# Side-chain swaps in a minibinder against a YcfA family protein

A loop tyrosine, offering both an aromatic ring and a hydrogen-bonding hydroxyl, marked one side of the site on the target, a YcfA family protein. Nearby lay a partly nonpolar helix and several charged residues. The binder, 84 residues long, met this surface with its second and third helices.

Target sequence: MKKISPTDWKTQVRIFEKAGCTFIRQSGDHLIFHHPSAKRAVVIPRYDEVPVTIILNNMKTIGMTREDYLRQIHE

Starting binder sequence: SRREDLRAVREAARERDAAKRRFAGLLPGPHGREARRFAQEADSQVQALLNYARDGAEPDDFGQALSEWHEWLERESRRLARLQ

The two are predicted to dock like this:
């Protein structure tokens, strides 16, 4: 099974916007997004290395599968 | 199981609190911003673990999230320890 690894925040924004997230605002170092399927906001910290725990939580929040995520990371 | 995952989240919260206490002395000095960022990110990751466990994560996915938390905590704690 291919491992999900940290990425920079711009990669996260690209992936999650492509998956239907819409930017709402920035709060400090965190970018806040809405997704129509999500119960909670999607939050992407503006880090050079976004922690995998955060990535996994955001994927779960919008219902993105590991397969979908890995496909997007390679585009 | 969900019960075991939630137990692991409670332990992660205790680890977060201990790390915050360990590095609290950095807050009033020249490394205060970095200590606040560490504390904020630790809070965010523990909340992410809680969300994941509560929403019925697949066992392998929760295990990876938990491992990533431990690796992050260890790495950043070593980095902050050098500032003390």
């Amino acid at each position: 099974m291919k491992k999900i690894s940290p990425t920079d925040w711009k990669t996260q924004v690209r992936i999650f916007e492509k998956a239907g997230c819409t930017f709402i605002r920035q709060s400090g170092d965190h970018l806040i997004f809405h997704h129509p399927s999500a119960k909670r906001a999607v939050v992407i910290p503006r880090y050079d290395e976004v922690p995998v725990t955060i990535i996994l939580n955001n994927m779960k929040t919008i219902g993105m599968t590991r397969e979908d995520y890995l496909r997007q990371i390679h585009e | 199981s969900r019960r075991e995952d939630l137990r692991a989240v409670r332990e992660a919260a205790r680890e977060r609190d201990a790390a915050k206490r360990r590095f609290a002395g950095l807050l009033p000095g020249p490394h205060g911003r970095e200590a606040r960022r560490f504390a904020q990110e630790a809070d965010s990751q523990v909340q992410a673990l809680l969300n994941y466990a509560r929403d019925g994560a697949e066992p392998d996915d929760f295990g990876q999230a938990l491992s990533e938390w431990h690796e992050w905590l260890e790495r950043e704690s070593r980095r902050l320890a050098r500032l003390q």

All structures and changes in binding came from computation, not experiment. Each variant carried one swap in the binder and was compared with the reference, the best design up to that point.

## Leucine in place of Arg37

Arg37, in the binder's second helix, lay against the target's Tyr47. With leucine there, predicted binding was weaker, and the starting design remained the reference. The variant could not be placed reliably on the target, so no contacts explained the loss. A long, charged side chain may have suited this position better than a nonpolar one.

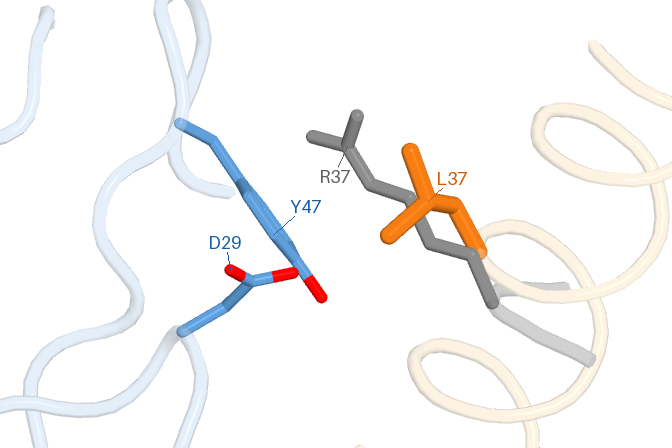
Leucine (orange) in place of the binder's Arg37 (gray), with target residues Asp29 and Tyr47 in blue. Each close-up shows one of several predicted models, with close polar atoms joined by dashes; the description keeps to bonds found in a majority of the models.

## Glutamate in place of Gln64

From the third helix, Gln64 touched the target's Leu56 and hydrogen-bonded to its Arg66 and the backbone of its Ile4. Predicted affinity increased greatly with glutamate, and the swap was carried forward.

Glu64 lost the backbone bond, stayed against Leu56 and formed a salt bridge with Arg66. The binder's Glu71 also paired with the target's Lys3. An acid complemented this basic patch, but the gain could as well have come from removing a poorly suited glutamine and letting the helix settle differently.

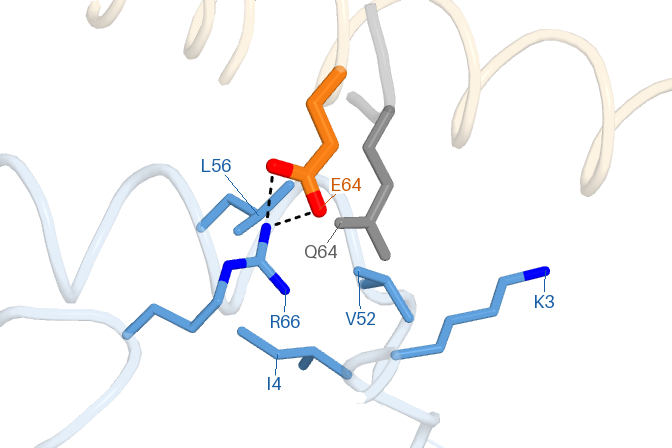
Glutamate in place of Gln64, with target residues Lys3, Ile4, Leu56 and Arg66.

## Valine in place of Glu41

In the new reference, Glu41 of the second helix rested on the target's Tyr47. The valine variant was predicted to bind much more tightly and became the reference. Val41 touched both Tyr47 and the target's Pro51. These two rings probably favored a compact hydrocarbon neighbor over a carboxylate, which is costly to withdraw from water.

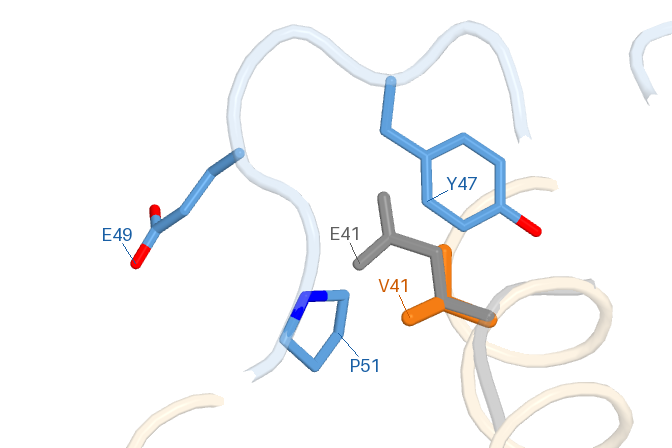
Valine in place of Glu41, with target residues Tyr47, Glu49 and Pro51.

## Aspartate in place of Ser44

One turn along the same helix, Ser44 made a hydrogen bond to the target's Tyr47. The swap to aspartate was computed to be favorable and was kept.

Asp44 bonded to both His30 and Tyr47 of the target, while the binder's Gln40 gained hydrogen bonds to the target's Asp29 and Tyr47. With two accepting oxygens, the carboxylate likely organized a wider polar network than a single hydroxyl could.

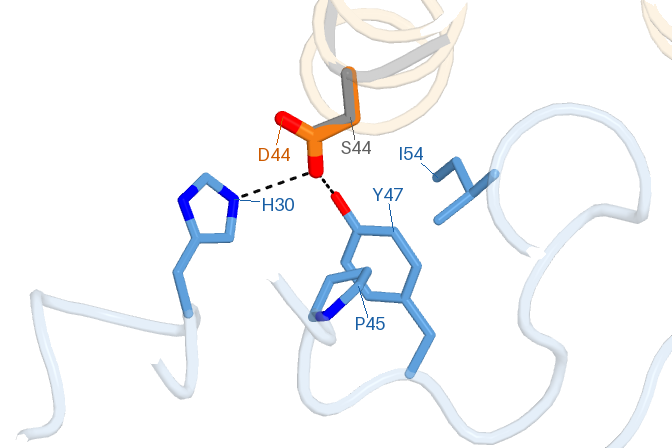
Aspartate in place of Ser44, with target residues His30, Pro45, Tyr47 and Ile54.

## Alanine in place of Glu68

Glu68, in the third helix, leaned on the target's Val52. Cutting it back to alanine left predicted binding about the same, and the reference stood. Alanine still reached Val52, suggesting that this contact needed little of the side chain.

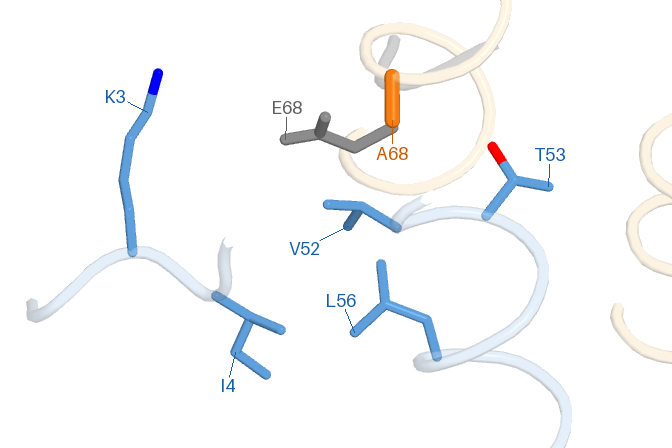
Alanine in place of Glu68, with target residues Lys3, Val52 and Thr53.

## Leucine in place of Asn51

Late in the second helix, Asn51 sat against the target's Arg40. Leucine made no appreciable difference to predicted affinity and was not kept. It preserved the contact and added a backbone hydrogen bond to Arg40, and the binder's Arg54 no longer lay near that like charge. Both changes looked helpful, but neither translated into a net gain.

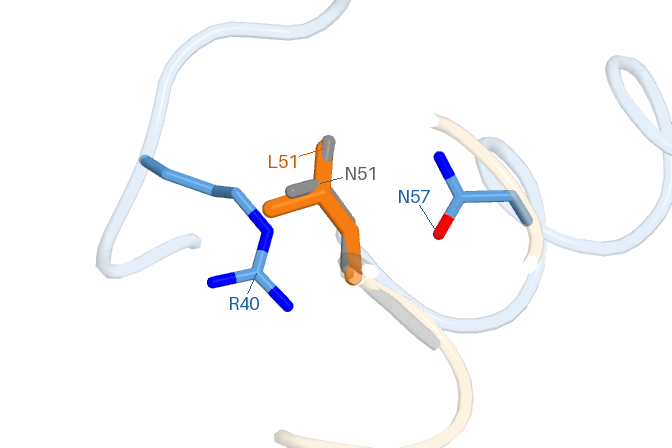
Leucine in place of Asn51, with target residues Arg40 and Asn57.

## Asparagine in place of Gln45

Gln45 of the second helix spanned the target's Pro51, Thr53 and Ile54. With the shorter amide, the modelled interaction was essentially unchanged, so glutamine stayed. Asn45 reached only Pro51, the binder's Asp44 settled against the target's Tyr47, and the binder's Glu76 approached the like-charged target Glu49. The lost packing was either of modest value or offset elsewhere.

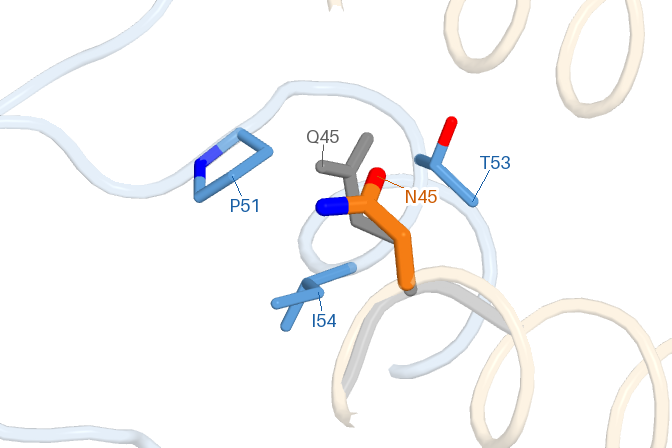
Asparagine in place of Gln45, with target residues Pro51, Thr53 and Ile54.

## Lysine in place of Arg75

Arg75, in the third helix, formed a salt bridge with the target's Glu49. The swap to lysine was computed to be neutral and was set aside. Lysine only grazed Glu49, and the binder's Glu76 came close to that acid. The bridge apparently contributed little, as is common when water competes for an ion pair.

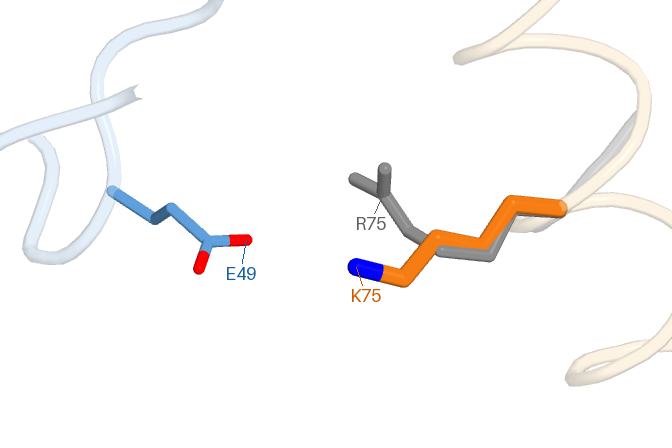
Lysine in place of Arg75, with target residue Glu49.

## Tyrosine in place of Gln40

Gln40 of the second helix hydrogen-bonded to the target's Asp29 and Tyr47. The tyrosine variant was predicted to bind about as tightly as the reference, which was retained. Both bonds disappeared, and the new ring lay against Tyr47. Aromatic packing may have compensated for the polar contacts.

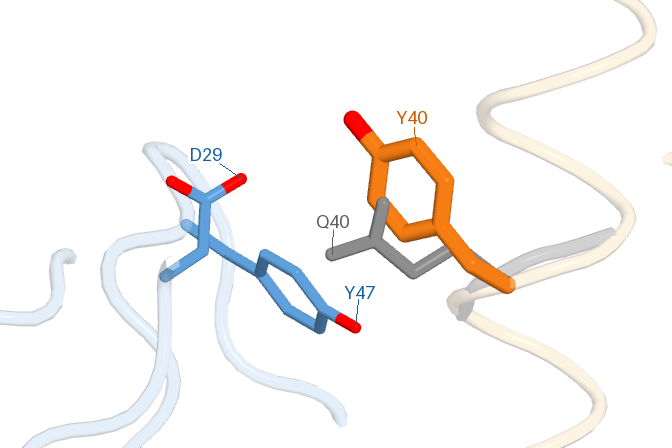
Tyrosine in place of Gln40, with target residues Asp29 and Tyr47.

## Tyrosine in place of Asn51

The binder's Asn51, beside the target's Arg40, was next exchanged for an aromatic residue. Predicted affinity hardly moved, and asparagine remained. Tyr51 also rested on Arg40, while the binder's Gln40 lost its bond to the target's Tyr47. Since an amide, a branched hydrocarbon and a ring all served alike, this position seemed permissive.

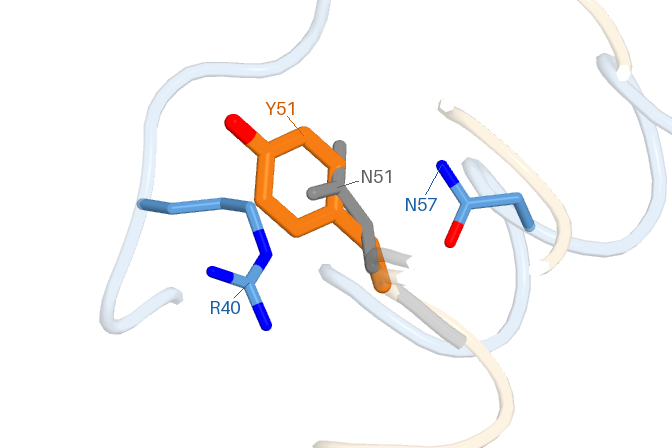
Tyrosine in place of Asn51, with target residues Arg40 and Asn57.

## Lysine in place of Arg37

By this stage, the binder's Arg37 only brushed the target's Tyr47 and Asp48. Predicted binding was similar with lysine, and the swap was not adopted. Lys37 kept a faint contact with Tyr47. Retaining a flexible, positive side chain may explain why lysine was tolerated where leucine was not, although the two were tested in different references.

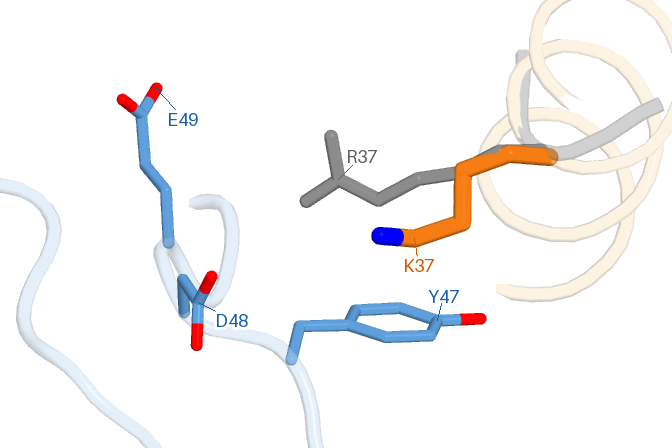
Lysine in place of Arg37, with target residues Tyr47, Asp48 and Glu49.

## Alanine in place of Asp44

The binder's Asp44 linked the target's His30 and Tyr47 through hydrogen bonds. The modelled interaction got weaker with alanine, so aspartate was retained.

The methyl group made only glancing contact with the target's Tyr47 and Ile54, and the binder's Gln40 lost its bonds to target residues Asp29 and Tyr47. The network that had arrived with aspartate thus left with it, supporting the inference that the carboxylate held it together.

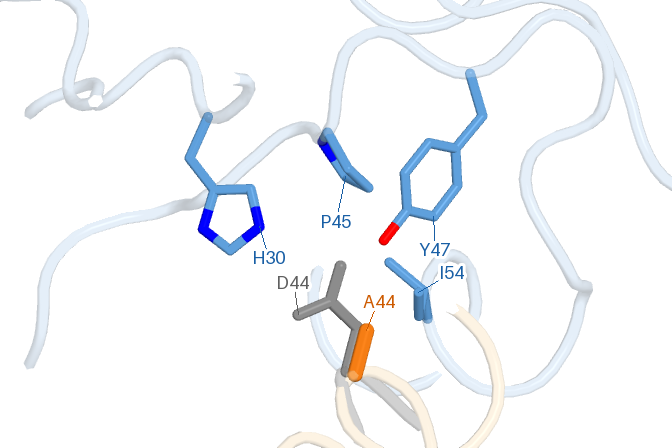
Alanine in place of Asp44, with target residues His30, Pro45, Tyr47 and Ile54.

## Methionine in place of Ala48

Ala48, in the second helix, touched Thr53, Ile54 and Asn57 on the target's helix. Methionine decreased predicted affinity and was rejected.

Met48 stayed against Ile54 and Asn57, adding a backbone hydrogen bond to the latter, but lost Thr53. Elsewhere in the binder, Tyr52 lost its backbone bond to Asn57, Gln45 gained a bond to Thr53, and Arg54 parted from the target's Arg40. These scattered shifts suggested that the longer side chain disturbed a close fit between the helices.

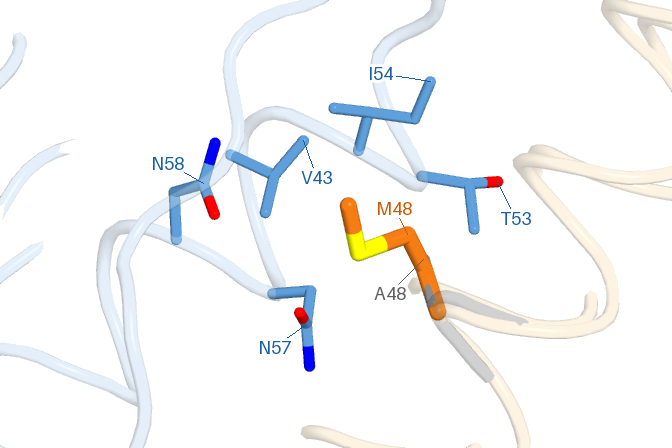
Methionine in place of Ala48, with target residues Thr53, Ile54 and Asn57.

## Phenylalanine in place of Trp69

Trp69 of the third helix bonded through its backbone to the target's Thr53. The smaller ring had no clear effect on predicted binding, and tryptophan stayed. The backbone bond survived, presumably because it did not require the indole. The binder's Gln45 gained a hydrogen bond to Thr53, while its Trp72 lost contact with the target's Pro51.

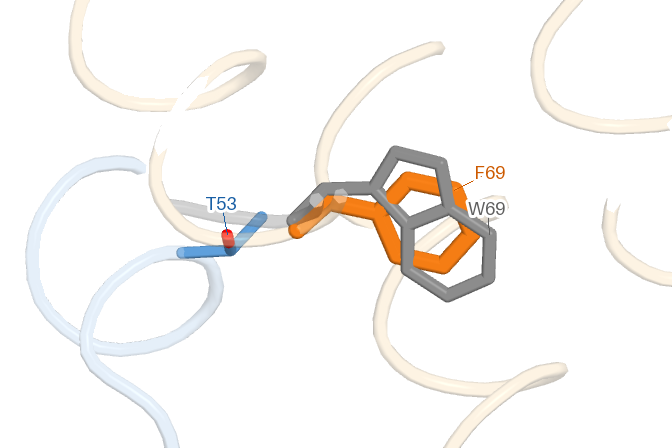
Phenylalanine in place of Trp69, with target residue Thr53.

## Aspartate in place of Glu64

The binder's Glu64 lay on the target's Leu56 and paired with its Arg66. Shortening the acid was computed to be neither favorable nor unfavorable, leaving the reference intact. Asp64 kept the salt bridge but not the packing, and the binder's Gln40 lost its bond to the target's Tyr47. Contact with Leu56 from this position appeared dispensable.

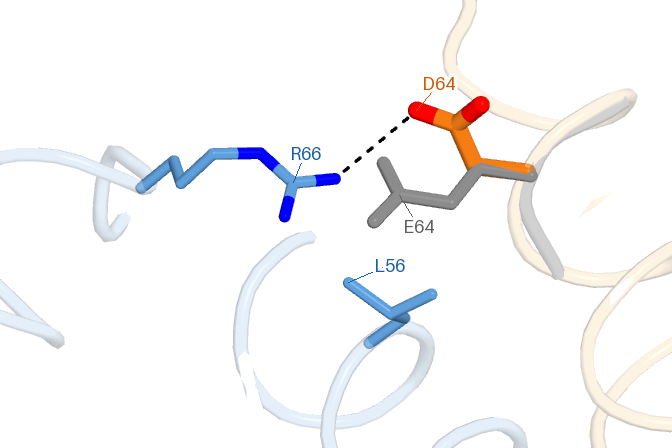
Aspartate in place of Glu64, with target residues Leu56 and Arg66.

## Isoleucine in place of Glu64

This swap removed the charge with which the binder's Glu64 engaged the target's Arg66, next to its contact with target Leu56. Predicted affinity remained about level, and glutamate was kept.

Ile64 made no salt bridge and scarcely reached Leu56. The ion pair was therefore an unlikely sole cause of the large earlier gain. Removing glutamine may have mattered more, though the contacts did not show why.

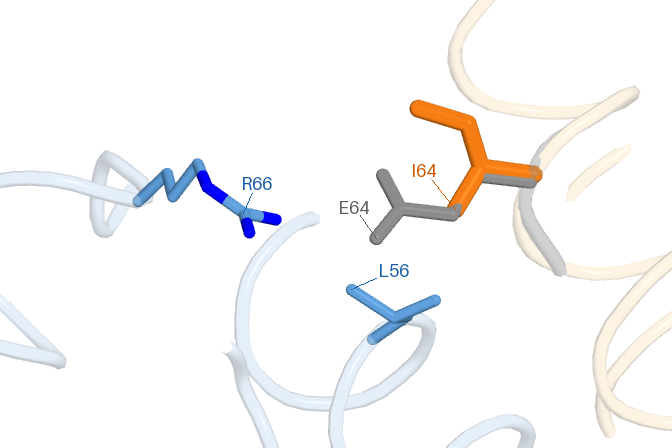
Isoleucine in place of Glu64, with target residues Leu56 and Arg66.

## Leucine in place of Gln84

Gln84, at the binder's C terminus, had no lasting contact with the target. The modelled interaction was much the same with leucine, which was not carried forward. Leucine found no partner either, and the position was probably too remote to matter.

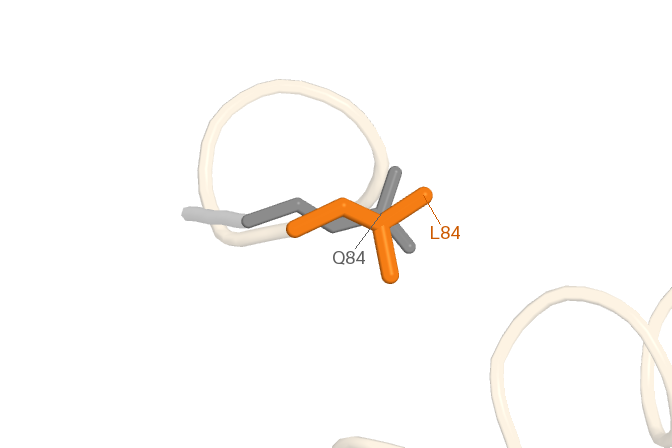
Leucine in place of Gln84, with no target residue near enough to be drawn.

## Aspartate in place of Glu68

The binder's Glu68, lying against the target's Val52, was shortened by one methylene group. Predicted binding was neither clearly stronger nor weaker, and the reference held.

Asp68 kept that contact and hydrogen-bonded to the backbone of target residues Val52 and Thr53, as well as to the Thr53 side chain. The binder's Pro59 met the target's Lys60, while the binder's Trp72 left the target's Pro51. Lost packing and the cost of stripping water from the acid may have cancelled the new bonds.

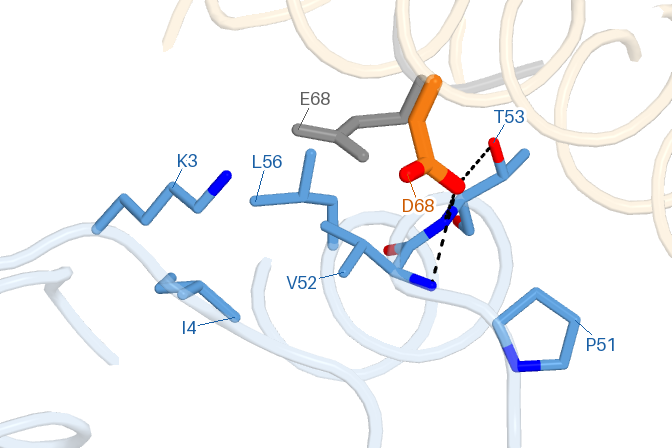
Aspartate in place of Glu68, with target residues Pro51, Val52 and Thr53.

## The resulting design and the target's preferences

The best design combined glutamate in place of Gln64, valine in place of Glu41 and aspartate in place of Ser44. Its interface was modelled with confidence, and it was predicted to bind far more tightly than the start.

Final binder sequence: SRREDLRAVREAARERDAAKRRFAGLLPGPHGREARRFAQVADDQVQALLNYARDGAEPDDFGEALSEWHEWLERESRRLARLQ

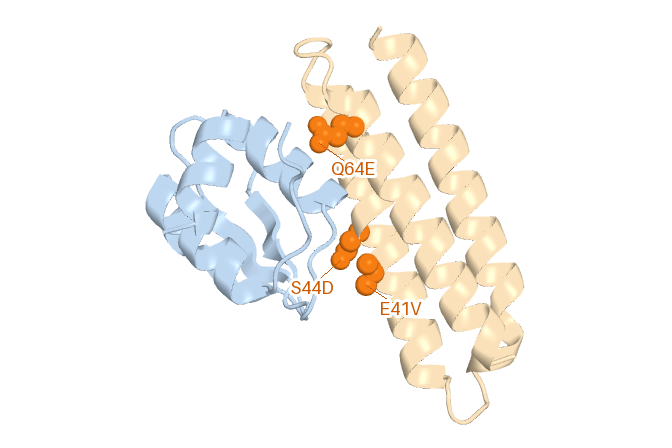
The final complex, with the target in pale blue, the binder in pale orange and the side chains that differ from the start as orange spheres.

The predictions favored three features along the binder's second helix: a compact nonpolar residue at position 41 against the target's Tyr47 and Pro51, an aspartate at 44 bonding to the target's His30 and Tyr47, and a small residue at 48 against the target's helix. On the third helix, glutamate at 64 was much preferred to glutamine, but aspartate and isoleucine served about as well as glutamate. The binder's Leu49, Tyr52, Asp55 and Trp72 also lined the interface, though their preferences went untested.

The predictions argued against glutamate at binder position 41, serine or alanine at 44, the bulk of methionine at 48, glutamine at 64 and, in the starting design at least, leucine at 37. Positions 40, 45, 51, 68, 69, 75 and 84 tolerated the swaps tried, and extra hydrogen bonds there did not by themselves increase predicted affinity.